Biochemist: How can a small protein cover exposed hydrophobic side chains while satisfying the charges and backbone groups around them? That is the problem posed by our target, a bacterial zinc finger/thioredoxin putative domain-containing protein.

The target sequence is: MSSETVMKWIEAGKSIATDPTIKVLCPVCQKTYLQVTDISNENNPSEIERQMLCNKCGAFNALRLTR

The starting 82-residue minibinder is: GEIEFSIRPDEFNFSRGSANRITYIEFLKDEETNTPLGIYVYIAIDRKDKTLEVEVYTDSGRIAEAELDYEDGVTYRFRVRY

Structural biologist: All structures and binding effects here are computed, and none has been tested experimentally. Each design is compared with the reference, the best binder so far.

Biochemist: Would Ala19Asp, in a binder loop, hurt binding?

Structural biologist: No, likely no real effect is expected. Either residue only grazes target Thr66, and alanine stays.

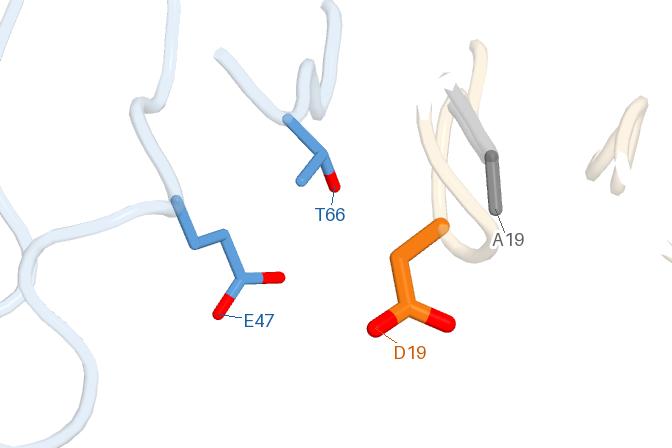
Ala19Asp near target Glu47 and Thr66, with the old side chain gray, the new one orange and target residues blue. In every panel, a dashed line is a polar contact in that particular model; some don't hold up in repeat predictions, and the text doesn't count them.

Biochemist: Which binds more strongly, Ile39Leu or the reference?

Structural biologist: Neither; the predictions look equivalent. Both isomers just brush target Met1 from a loop.

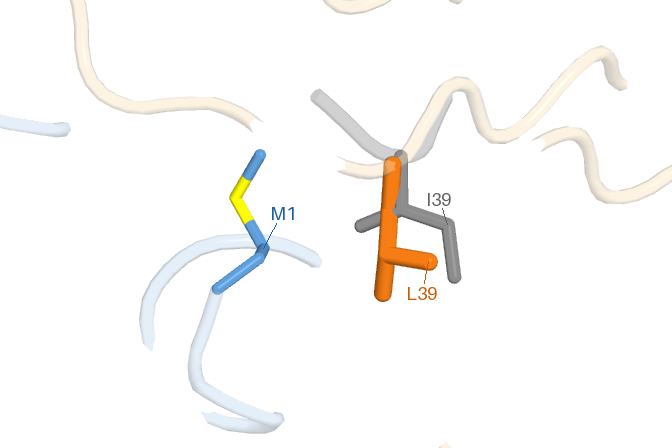
Ile39Leu beside target Met1.

Biochemist: Does Thr23Ala weaken or strengthen the grip?

Structural biologist: Neither, the modelled grip is essentially unchanged. On the binder's second strand, threonine skims target Leu63 and Arg64, and alanine only Arg64. The hydroxyl seems dispensable here.

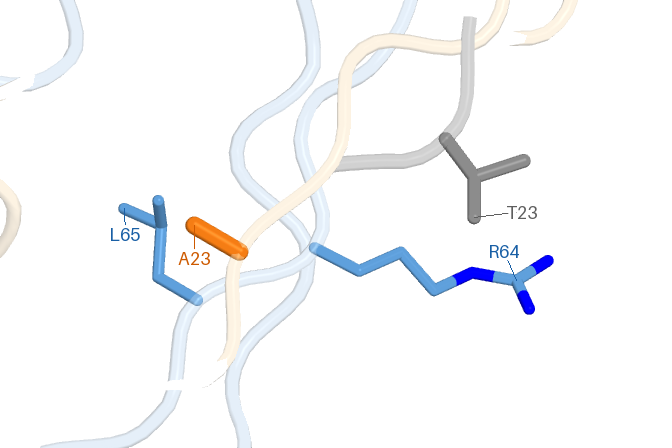
Thr23Ala with target Arg64 and Leu65.

Biochemist: Would Ile43Ser hurt?

Structural biologist: Yes, it's predicted to hurt. Isoleucine on the third strand rests against target Ile10, a helix residue. The serine design cannot be placed reliably, but a small polar group presumably covers that hydrocarbon poorly.

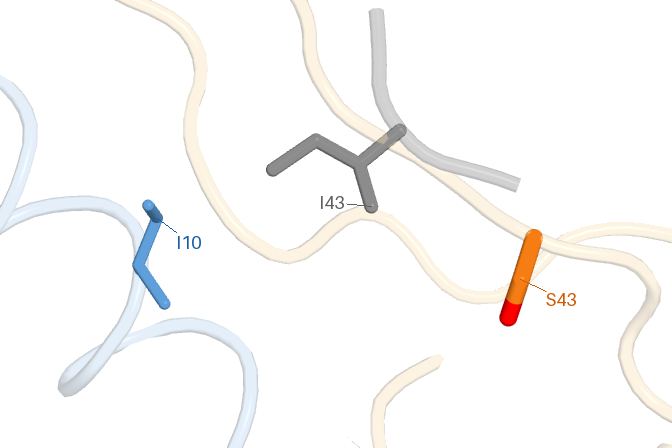
Ile43Ser laid onto the reference pose, with target Ile10.

Biochemist: How does Tyr24Leu rank against the reference?

Structural biologist: The variant is predicted to bind more strongly, and becomes the reference. Tyrosine on the second strand only grazes target Asn61, Ala62 and Leu63, whereas leucine nestles against Ile10 and Leu63. A compact aliphatic group probably fits better between the target's helix and strand.

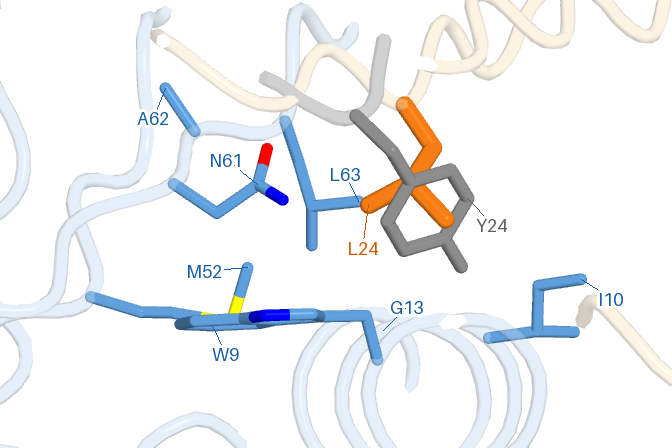
Tyr24Leu among target residues including Trp9, Ile10 and Leu63.

Biochemist: Does Ile7Leu loosen or tighten the hold?

Structural biologist: Neither, by prediction. Both side chains reach from the first strand to target Ile10, preserving the hydrophobic contact.

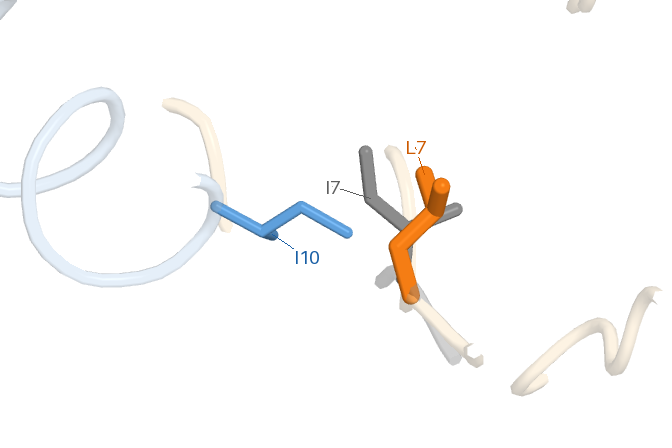
Ile7Leu beside target Ile10.

Biochemist: Would Ile7Tyr hurt binding?

Structural biologist: Yes, it's predicted to hurt badly. Isoleucine lies against target Ile10, while the tyrosine design has no dependable pose. Since leucine is tolerated, the ring may be too bulky or its hydroxyl too polar.

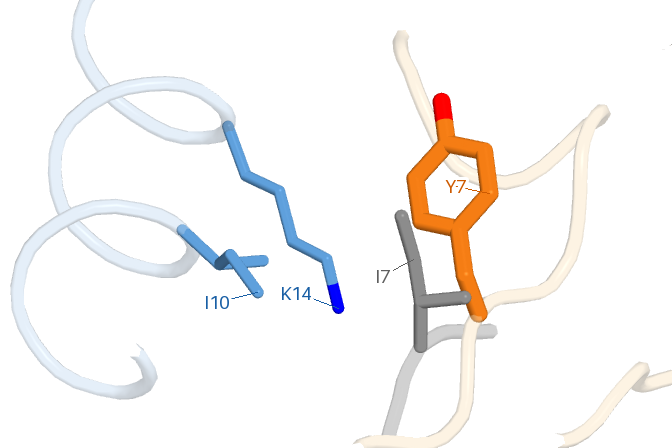
Ile7Tyr with target Ile10 and Lys14.

Biochemist: Rank Phe27Trp against the reference.

Structural biologist: They look equivalent in the models. Phenylalanine on the second strand leans on target Phe60; tryptophan merely brushes Phe60 and Asn61. The larger ring brings no apparent advantage.

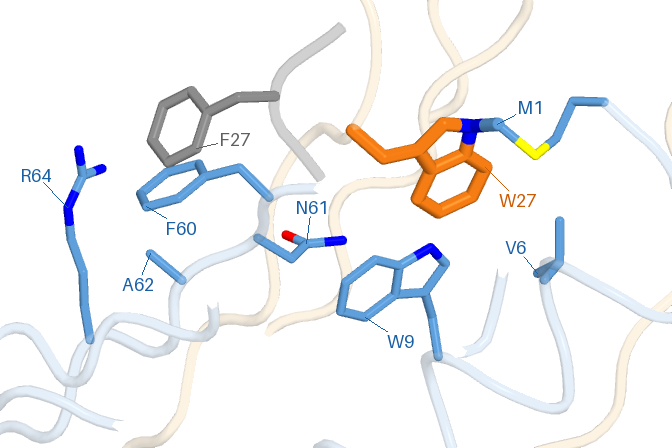
Phe27Trp amid target residues including Phe60 and Asn61.

Biochemist: Does Ser15Phe weaken or strengthen the grip?

Structural biologist: The predicted grip is essentially unchanged. This loop position trades contact with target Thr18 for Leu65, perhaps an even exchange.

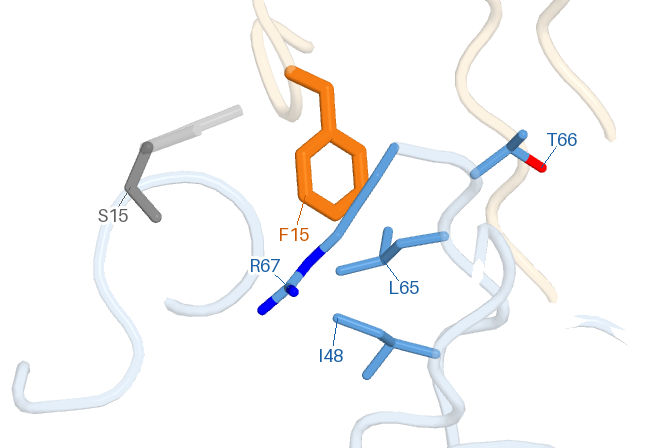
Ser15Phe with target Ile48, Leu65, Thr66 and Arg67.

Biochemist: Would Ala19Ser hurt?

Structural biologist: No, little effect is expected. Alanine lightly touches target Thr66 and Arg67, and serine only Thr66, with no hydrogen bond across the interface.

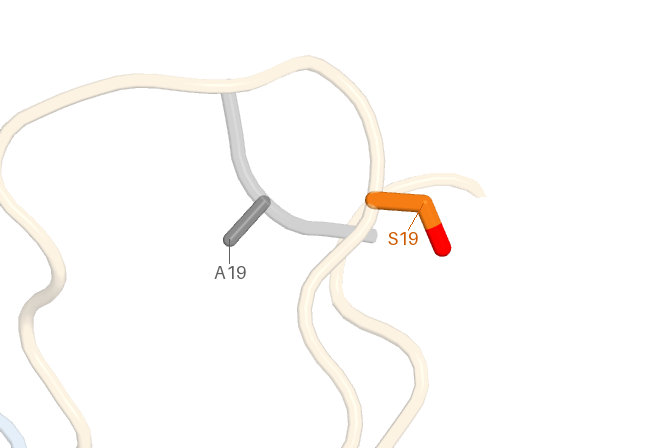
Ala19Ser, with no target residue close enough to draw.

Biochemist: Which binds more strongly, Ile25Tyr or the reference?

Structural biologist: Neither, as modelled. Binder Ile25 makes backbone hydrogen bonds with target Asn61 and Ala62. Tyrosine keeps the former and rests on Asn61, while binder Glu26 gains contact with target Thr5. That may offset the lost Ala62 pairing. Isoleucine stays.

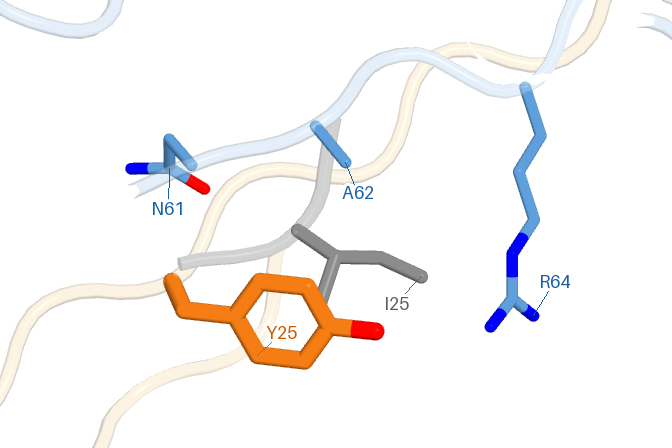
Ile25Tyr with target Asn61, Ala62 and Arg64.

Biochemist: What does Ser6Ile do to the grip?

Structural biologist: Essentially nothing, by prediction. Serine on the first strand skims target Met7 and Ile10, and isoleucine settles against Met7. Extra hydrophobic contact does not automatically pay.

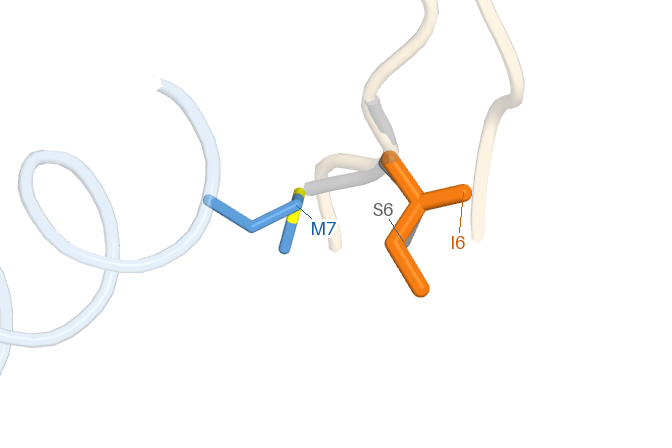
Ser6Ile beside target Met7.

Biochemist: Would Glu26Lys hurt binding?

Structural biologist: No, it should make little difference. Glutamate lies against target Met1 and Asn61. Lysine keeps the backbone hydrogen bond to Asn61 but approaches the target's like-charged Arg64, and binder Ile7 leaves target Ile10. The contacts don't explain why this is tolerated.

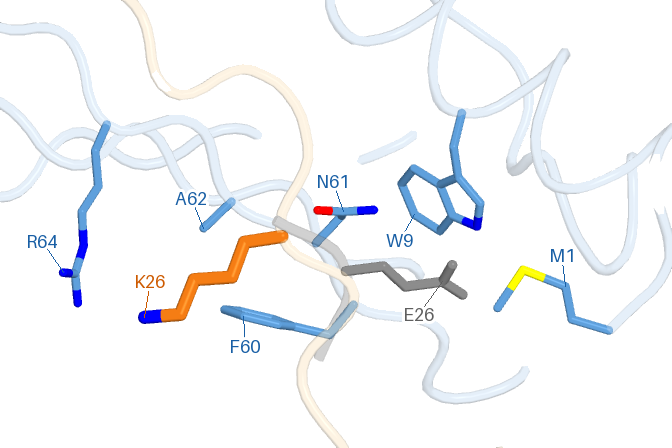
Glu26Lys among target residues including Met1, Asn61 and Arg64.

Biochemist: How does Ile39Val rank?

Structural biologist: The variant appears stronger in the predictions, so it joins Leu24 in the reference. Isoleucine just reaches target Met1, and the shorter valine has no persistent target contact, leaving the gain unexplained.

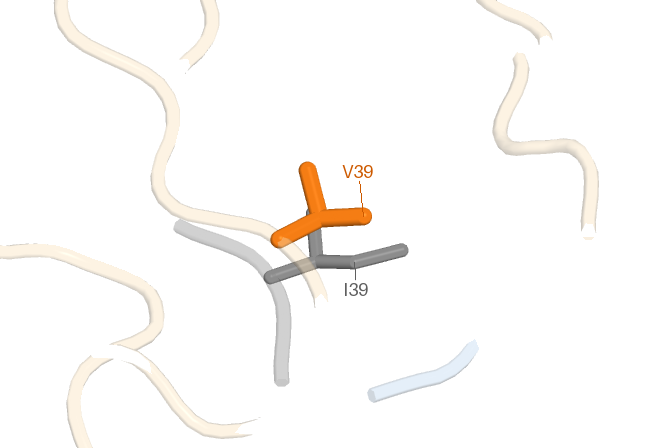
Ile39Val, with no target residue close enough to draw.

Biochemist: Does Glu4Pro weaken or strengthen the grip?

Structural biologist: It greatly weakens the predicted grip. The backbone hydrogen bond to target Ser3 gives way to contact with Met7, and the binder shifts. Binder Phe5 leaves target Val6 and Met7, and binder Glu11 loses its salt bridge to target Lys14, although other residues pick up Ser3 and Lys14. Proline lacks an amide hydrogen and constrains the backbone, which plausibly disrupts this first strand.

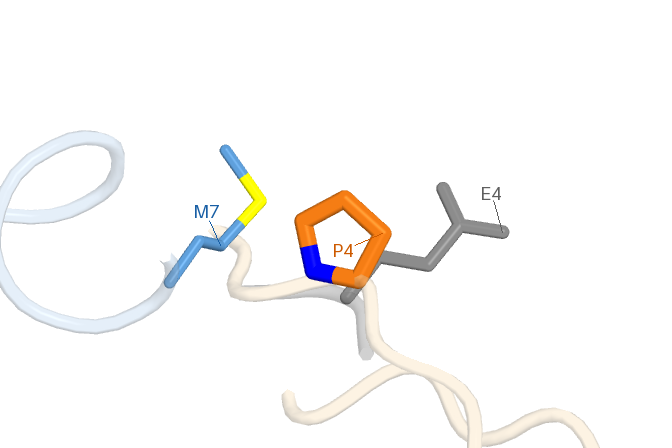
Glu4Pro beside target Met7.

Biochemist: Would Ile43Ala hurt?

Structural biologist: Yes, it's predicted to hurt. Alanine loses the contact with target Ile10, and binder Asn20 leaves target Arg67. With serine also unfavorable, lost hydrophobic bulk is a likelier cause than polarity alone.

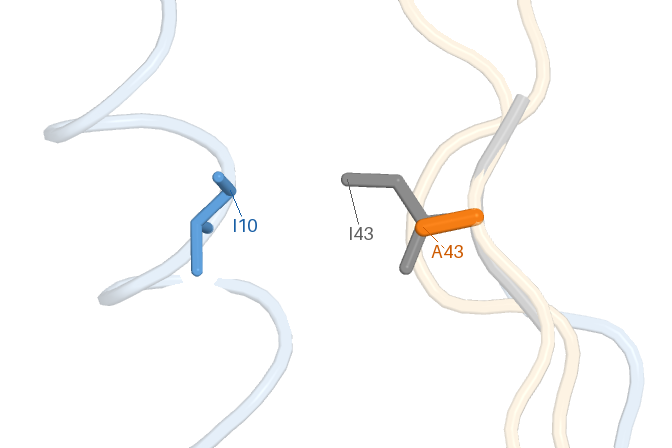
Ile43Ala with target Ile10.

Biochemist: Rank Ala19Asp against the reference, now that it carries Tyr24Leu/Ile39Val.

Structural biologist: The variant is predicted to bind far more strongly, and becomes the reference. Alanine only grazes target Leu65, Thr66 and Arg67; aspartate sits firmly against Leu65 and Thr66. Binder Ile22 and Ile25 gain contacts with target Ala17 and Arg64 respectively, and binder Glu31 hydrogen-bonds to the backbone of target Ser2. Aspartate forms no salt bridge, so better seating of the whole interface may be responsible. Its earlier neutrality suggests that it needs one or both of the other substitutions.

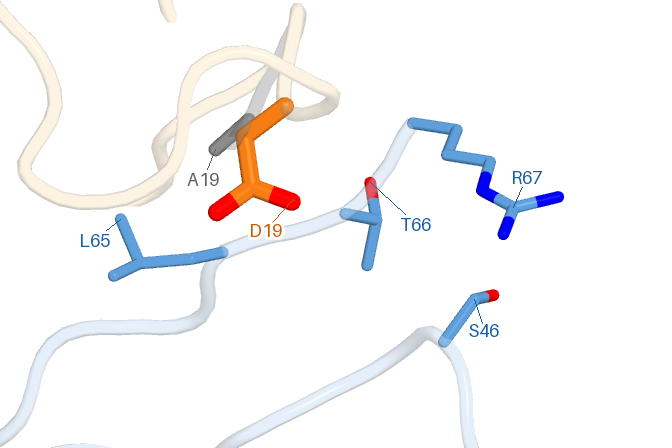
Ala19Asp with target Ser46, Leu65, Thr66 and Arg67.

Biochemist: On this reference, does Ile25Tyr loosen or tighten the hold?

Structural biologist: It loosens the modelled hold sharply. Isoleucine pairs with the backbone of target Ala62 and lies against Arg64; tyrosine instead makes a backbone hydrogen bond to Asn61. Binder Arg21 and Thr23 now pair with target Arg64 and Ala62, suggesting that the strand slips by two residues. Binder Ile3, Asn13 and Arg16 also lose contacts. A substitution tolerated earlier may cost more once the strand is well seated.

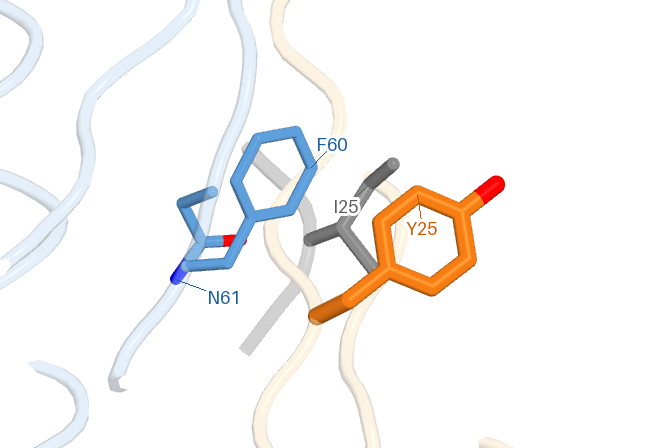
Ile25Tyr with target Phe60 and Asn61.

Biochemist: Would Thr23Ile hurt binding?

Structural biologist: Yes, a large loss is predicted. Backbone pairing with target Arg64 becomes simple packing. Binder Asn13 loses its packing against target Thr18, and binder Ser15 its hydrogen bonds to target Ala17 and Arg50. Alanine is tolerated in the starting binder, so added bulk may matter more than the missing hydroxyl, though the backgrounds differ.

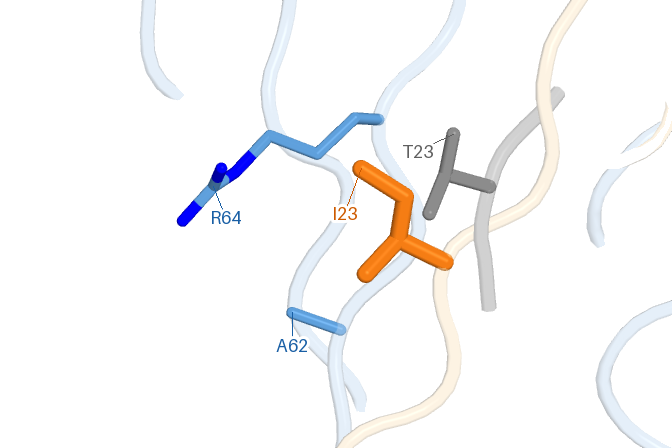
Thr23Ile with target Ala62 and Arg64.

Biochemist: Which design is best overall?

Structural biologist: Ala19Asp/Tyr24Leu/Ile39Val, which is predicted to bind far better than the start and has a confidently modelled interface.

Its sequence is: GEIEFSIRPDEFNFSRGSDNRITLIEFLKDEETNTPLGVYVYIAIDRKDKTLEVEVYTDSGRIAEAELDYEDGVTYRFRVRY

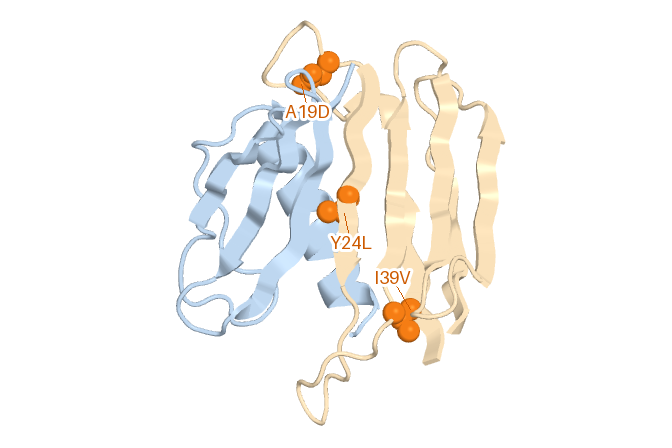
The final complex, with the target pale blue, the binder pale orange and the substituted side chains as orange spheres.

Biochemist: What does this target want from a binder?

Structural biologist: The predictions favor hydrophobic cover for its helix, alongside backbone pairing with its strand. Binder Phe5, Ile7, Leu24 and Ile43 gather around target Ile10. Position 7 accepts isoleucine or leucine, 24 prefers leucine to tyrosine, and 43 seems to need more nonpolar bulk than alanine or serine offers.

Binder Asn20, Arg21, Thr23 and Ile25 pair with the backbone of target Thr66, Arg64 and Ala62. In the binder's loops, the models favor valine at 39 and, with Leu24 and Val39 present, aspartate at 19. They disfavor proline at 4, tyrosine at 7 and, once that strand is seated, isoleucine at 23 or tyrosine at 25.